# Reading a nanobody interface, one step at a time

The target is a TlpA family protein disulfide reductase from Saprospirales.

Target sequence: MLYRLILSCFLVCFFLNADAKATSCTITVDSIPTFHHFDDMEFAFSLDNDTTYVINFWATWCKPCVEELPFFEKAYRAFENQPVKFIMVSLDFKKQIQSKLIPFLEKRPDMPETWVLLDQDGNSWIPKVDEVWDGAIPVTLFYKGDKRVFVGESFDDYEQLQSIIQSFF

Starting nanobody, numbered sequentially along the chain: QVQLVESGGGLVQAGGSLRLSCAASGSTISSYLIGWYRQAPGKQRDFLAVIIRDGQTIYADSVKGRFTISRDNAKNTAYLQMNSLKVEDTAVYYCAAHKPGNSPLVYWGQGTQVTVSS

Predicted structure:
């Protein structure tokens, strides 16, 4: 049985309650890092260490984005003991976070860490990610120190994603 | 433009706590993202935590739940509360101010040594 995932939620909820109080391994809006300006997120795009960063831009309304997510979920598990950090940046609109994004994430326990970017000034921030990016999603930036690879399209399979990550080792 | 001075480092036993301070001068810290980093001997500088301009906090997985970043705008000071310290937390700790904008810059403090003994 899978009591261990339930147990960590149960411990947070405290034992003495009686009732419908707190059920709450649910994801809340406040639990998702949310950036109104790309400049507040930008620190994560130039960290200088031995970690390979995998930064994907997506949205729940983007069909090719959603279709490739299983590859990222598989990679997240496969690389969990190696210096690889995944950040899945959602471009869902603010009013869709509660109604669309949170229910979507609750169904996907293997989804890597998700951030929300609400910066509507795409002409300003999109070139800061990569000069060739025109704003279409999905895209994925891979970097480690000064080495970087930008992929402006969805992946065809897990092995394509895996191969790029492994090229940073 | 902004100058940062860390303090509060020292020797502490494993399981103990320390609070680091990052006092800023020359500019107000609320205009910056304030981050904490550490560097152990022979290793690269490691990201720990950041507090962004609207007060949201982001933590590295290795310290989530044990460390808390905060700031006091009236004192122009950021803090790192470190609980449940482990020998592996031994490092020089740095605060950094990330200036947002089209020409982003990072300003570093001098560092403060934290040594966790078993």

All structures and binding changes here are computed predictions, not laboratory observations.

## Step 1

What does the mutation I52K do in the binder's CDR2? It is expected to reduce affinity sharply. I52 lies against the target's F35 and D40, whereas the lysine variant cannot be placed reliably. Despite the nearby acid, a nonpolar partner for F35 probably matters more than a positive charge.

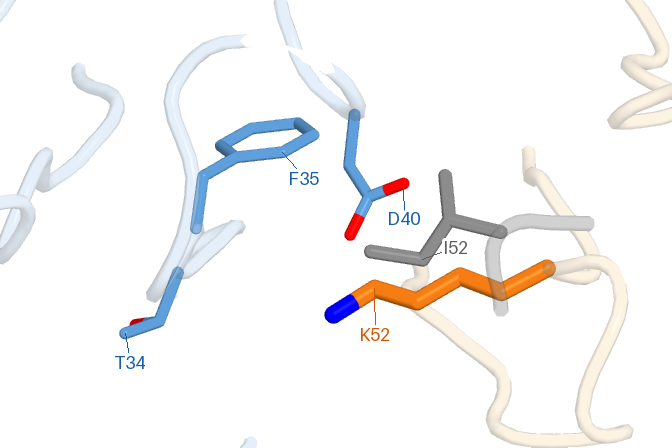
I52K near target T34, F35 and D40, with the old side chain gray, the new one orange and target residues blue. Here and below, any dashes link polar atoms that lie close in one sampled model; only those that persist from model to model count as bonds in the text.

## Step 2

How does V50L, also in CDR2, fare? It comes out far behind in the prediction. V50 rests against the target's F43, and leucine leaves the complex uncertain. Both are hydrophobic, so size or branching may be the problem.

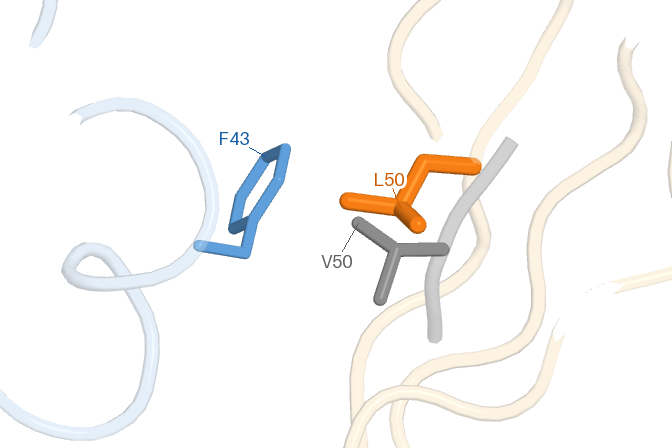
V50L beside target F43.

## Step 3

What about P104F in CDR3? The variant is predicted to bind better and becomes the template for further mutations. Neither side chain consistently touches the target, and the binder's P100 loosens from target D39, so contacts do not explain the gain.

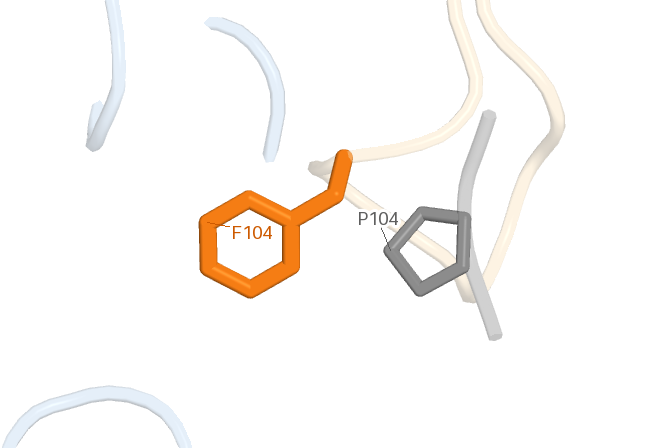
P104F, with the old binder laid onto the new pose and no target residue close enough to draw.

## Step 4

What happens with S103A, next door? It is predicted to bind much worse. S103 sits against the target's E42, and without its hydroxyl no dependable binding mode emerges. That contact alone does not explain so large an effect.

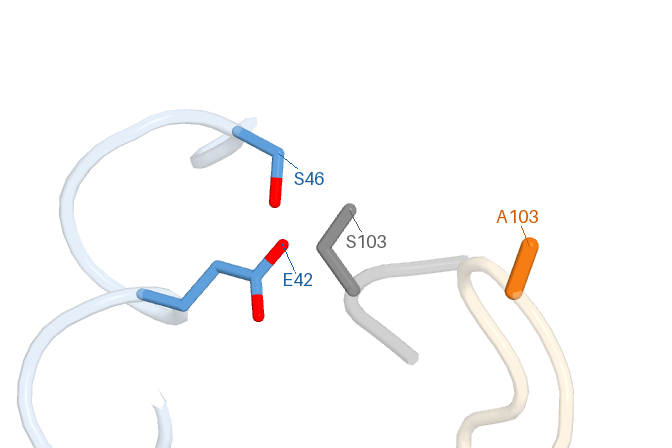
S103A near target E42 and S46, with the variant laid onto the earlier pose.

## Step 5

And S103Y? This mutation is expected to reduce affinity greatly. Tyrosine keeps the contact with target E42 and also reaches S46. More contact is no guarantee of improvement, and the ring may be too bulky here.

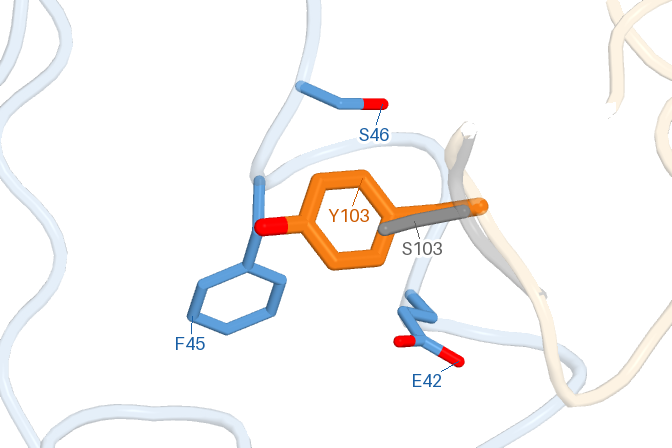
S103Y with target E42, F45 and S46.

## Step 6

How does I52Y/Q56N/P100H compare with the template? It comes out far behind in the prediction. In the template, I52 meets target F35 and D40, Q56 hydrogen-bonds to the backbone of target T34, and P100 grazes target D39. The variant's placement is uncertain, and no single mutation can be blamed from this step.

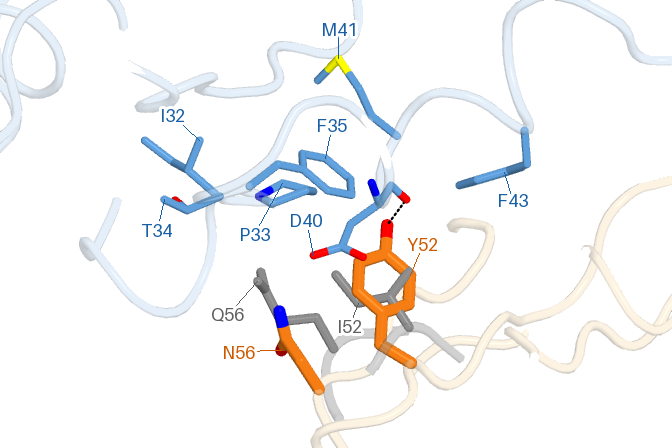
I52Y and Q56N near target T34, F35 and D40.

## Step 7

What follows from V50I/R53K/S103F? Predicted binding is much worse, with no trustworthy arrangement of the complex. The mutations alter V50's fit against target F43, R53's salt bridge to target D40 and S103's contact with target E42. Lysine keeps the charge but lacks arginine's flat hydrogen-bonding group, although any of the three could be responsible.

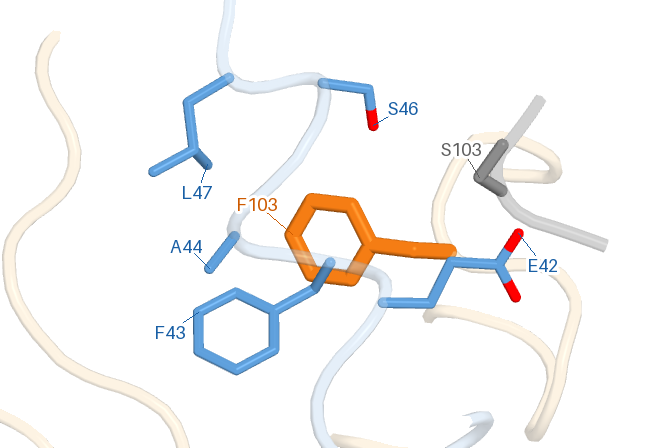
S103F near target E42, F43 and S46, with the variant laid onto the earlier pose.

## Step 8

Where does R53H/T57D/I58W land? Far behind in the prediction, and its position on the target is unclear. Histidine, mostly uncharged, is a doubtful replacement for R53 opposite target D40. Tryptophan may crowd the space I58 fills among target P33, F35, F43 and W115. T57 has no lasting contact to lose.

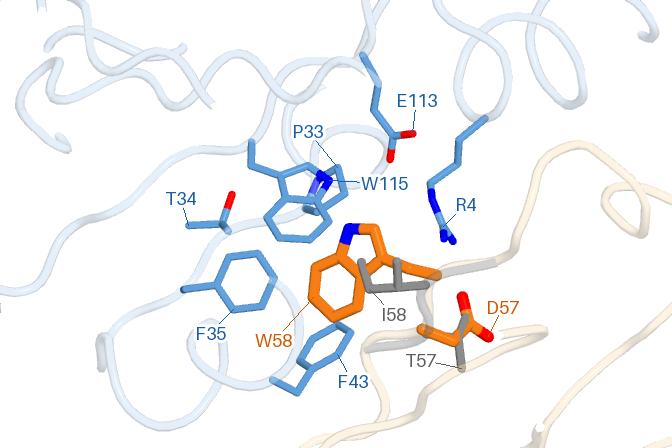
I58W and T57D near target P33, F35, F43 and W115, with the variant laid onto the earlier pose.

## Step 9

What does I52Y do alone? It is expected to reduce affinity sharply. Isoleucine's fit against target F35 and D40 gives way to an unresolved complex, so this mutation could account for step 6 by itself. Together with I52K, it suggests a preference for a compact nonpolar side chain.

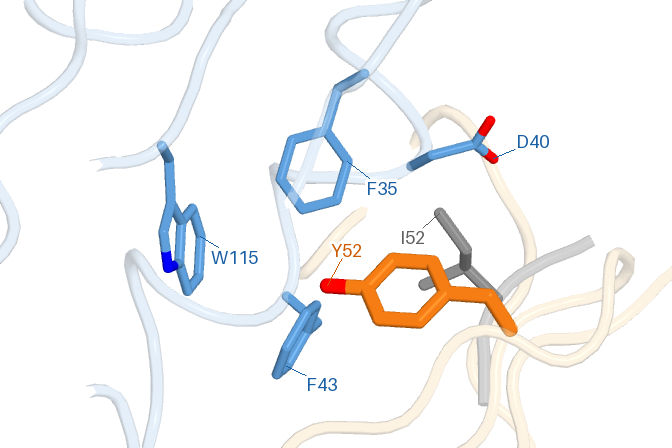
I52Y among target F35, D40, F43 and W115.

## Step 10

How about I34M/F104R/L105D, spanning CDR1 and CDR3? It comes out ahead in the prediction, and all three mutations enter the template. None of these positions holds a persistent target contact before or after. The benefit may be indirect, and it cannot be assigned to one mutation.

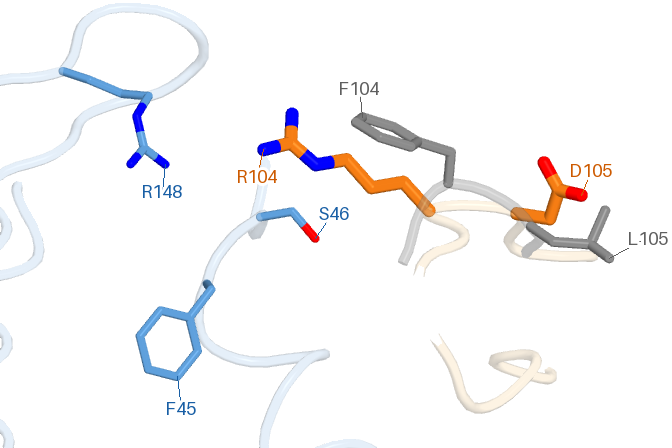
F104R and L105D with target F45, S46 and R148.

## Step 11

What is the effect of T57P/K99P/V106I? The variant is predicted to bind much worse. The original residues make no regular contact with the target, yet the model can no longer settle on a complex. Proline restricts the backbone, so a loop may be distorted, but the contacts identify no culprit.

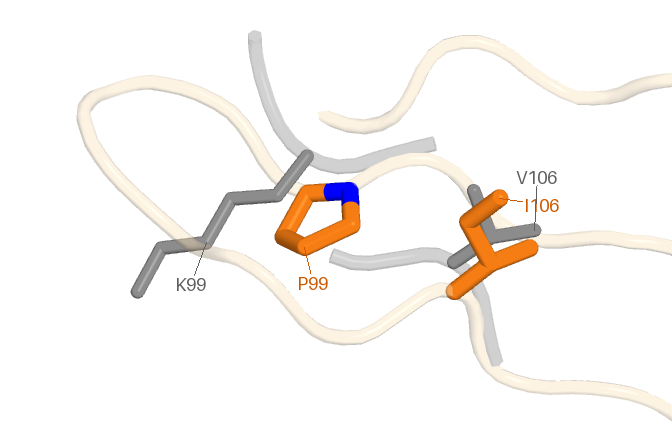
V106I and K99P, with the variant laid onto the earlier pose and no target residue close enough to draw.

## Step 12

How does L33F/G101L/R104K perform? It is expected to reduce affinity greatly and yields no reliable binding mode. In the template, L33 of CDR1 lies against target D40 and F43, G101 skims target D39, E42 and K128, and R104 has no stable contact. Added bulk at binder position 33 or 101 is a plausible cause.

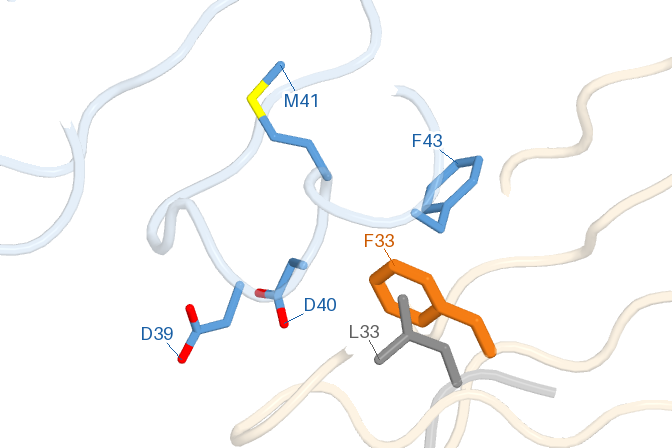
L33F near target D39, D40 and F43.

## Step 13

What does P100R bring to CDR3? It comes out behind in the prediction. Proline only brushes target D39, while arginine lies against it and forms a salt bridge with target D40. The binder's R53 also gains target H37, but its L33 loses target F43. That lost hydrophobic contact may outweigh the new charge pair.

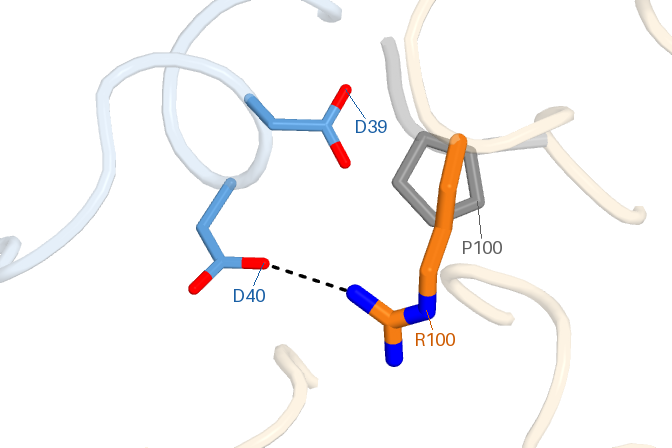
P100R with target D39 and D40.

## Step 14

What comes of Q56L in CDR2? It is expected to enhance affinity and joins the template. Glutamine's hydrogen bond to the backbone of target T34 is replaced by leucine's contact with target P33 and F35. Covering these nonpolar rings appears to be worth more than the hydrogen bond.

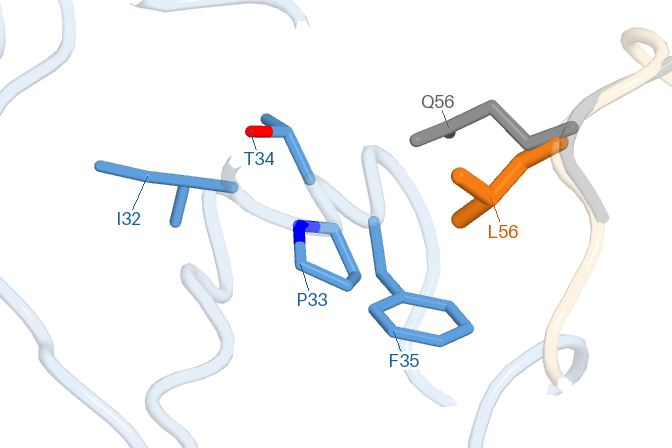
Q56L beside target P33, T34 and F35.

## Step 15

And L33P/R53S/N102D? The variant is predicted to bind much worse. L33's firm contact with target D40 becomes a light touch on D39 and D40, and serine cannot keep R53's salt bridge to D40. Binder residue 102 still just grazes target E42, now with a like charge.

Elsewhere, the binder's K64 loses its salt bridge to target E113. Its P100 settles against target D39, and its S103 gains hydrogen bonds with target E42 and S46, but these apparently cannot make up for the losses.

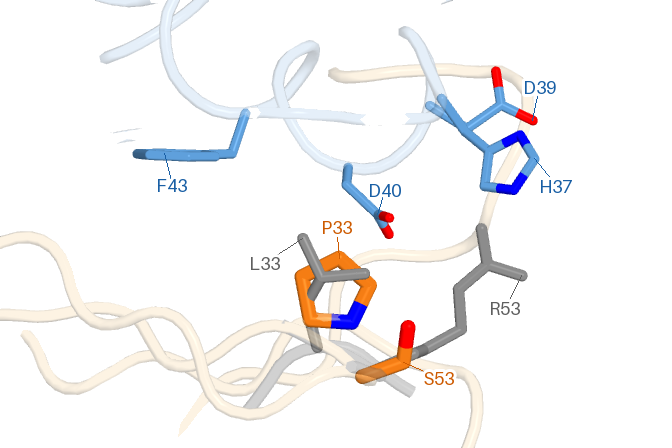
L33P and R53S near target H37, D39, D40 and F43.

## Step 16

What does L33Y do on its own? It comes out far behind in the prediction. Leucine rests against target D40, while the tyrosine variant has no convincing placement. An aromatic ring may not fit here, which would also agree with step 12.

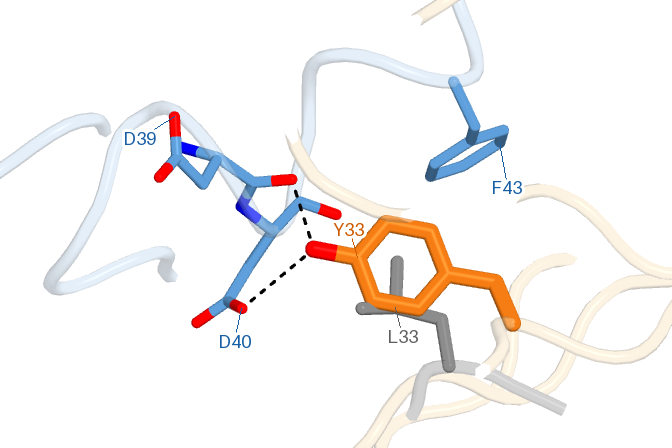
L33Y near target D39, D40 and F43.

## Step 17

How does T28S/T57P/S103A fare? It is predicted to bind better, and all three mutations are kept. Binder positions 28 and 57 have no sustained target contact before or after, and alanine preserves serine's contact with target E42, so the contacts do not explain the gain.

S103A alone fell far behind in step 4, as did the combination containing T57P in step 11. Their effects seem to depend on the surrounding sequence.

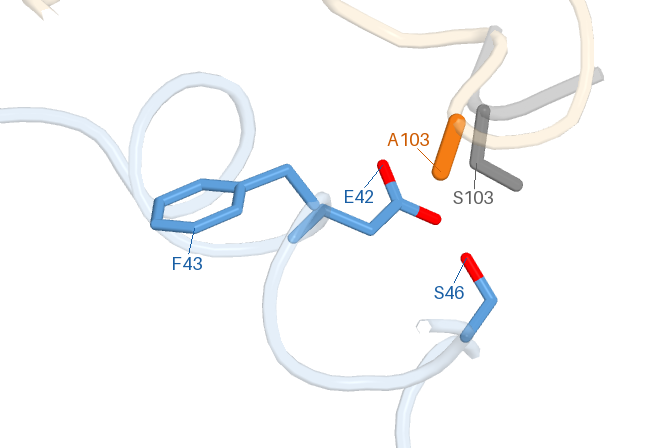
S103A with target E42, F43 and S46.

## The resulting design

The best design is that of step 17, carrying T28S/I34M/Q56L/T57P/S103A/P104R/L105D. It is predicted to bind much better than the start, with a confidently modelled interface.

Final sequence: QVQLVESGGGLVQAGGSLRLSCAASGSSISSYLMGWYRQAPGKQRDFLAVIIRDGLPIYADSVKGRFTISRDNAKNTAYLQMNSLKVEDTAVYYCAAHKPGNARDVYWGQGTQVTVSS

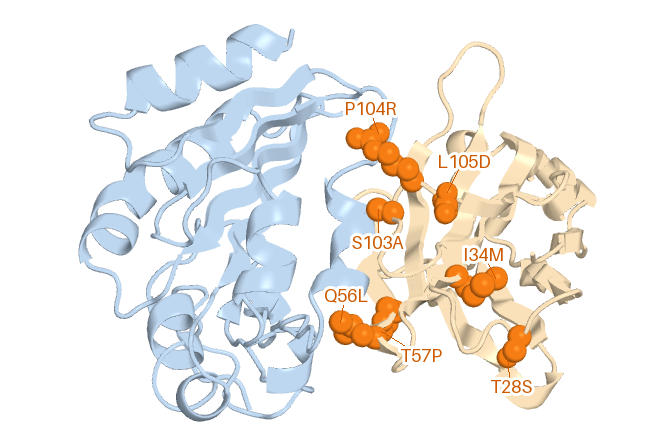
The whole final complex, with the target pale blue, the binder pale orange and side chains that differ from the start as orange spheres.

## What this target wants

The predictions favor nonpolar side chains of modest size over the target's P33, F35, F43 and W115. The binder supplies V50, I52, L56 and I58 here, with L56 the only contact change that improves the prediction in isolation. Around the target's D40, they favor keeping binder L33 and the R53 salt bridge, although R53 is only ever replaced alongside other mutations. Against target E42, binder position 103 appears to suit a small residue, serine or alanine depending on context.

The framework also contributes in the model, though no step tests it. Binder F47 meets target F43 and L47, binder Y37 meets target L47, and binder Q44 touches target N49 and hydrogen-bonds to the backbone of target D50. Binder D61 and K64 form salt bridges with target K85 and E113 respectively, each also lying near a like charge.

The predictions argue against leucine at binder position 50, lysine or tyrosine at 52, tyrosine at 33 or 103, and arginine at 100. They favor preserving the close hydrophobic fit over adding bulk or charge simply to reach more of the target.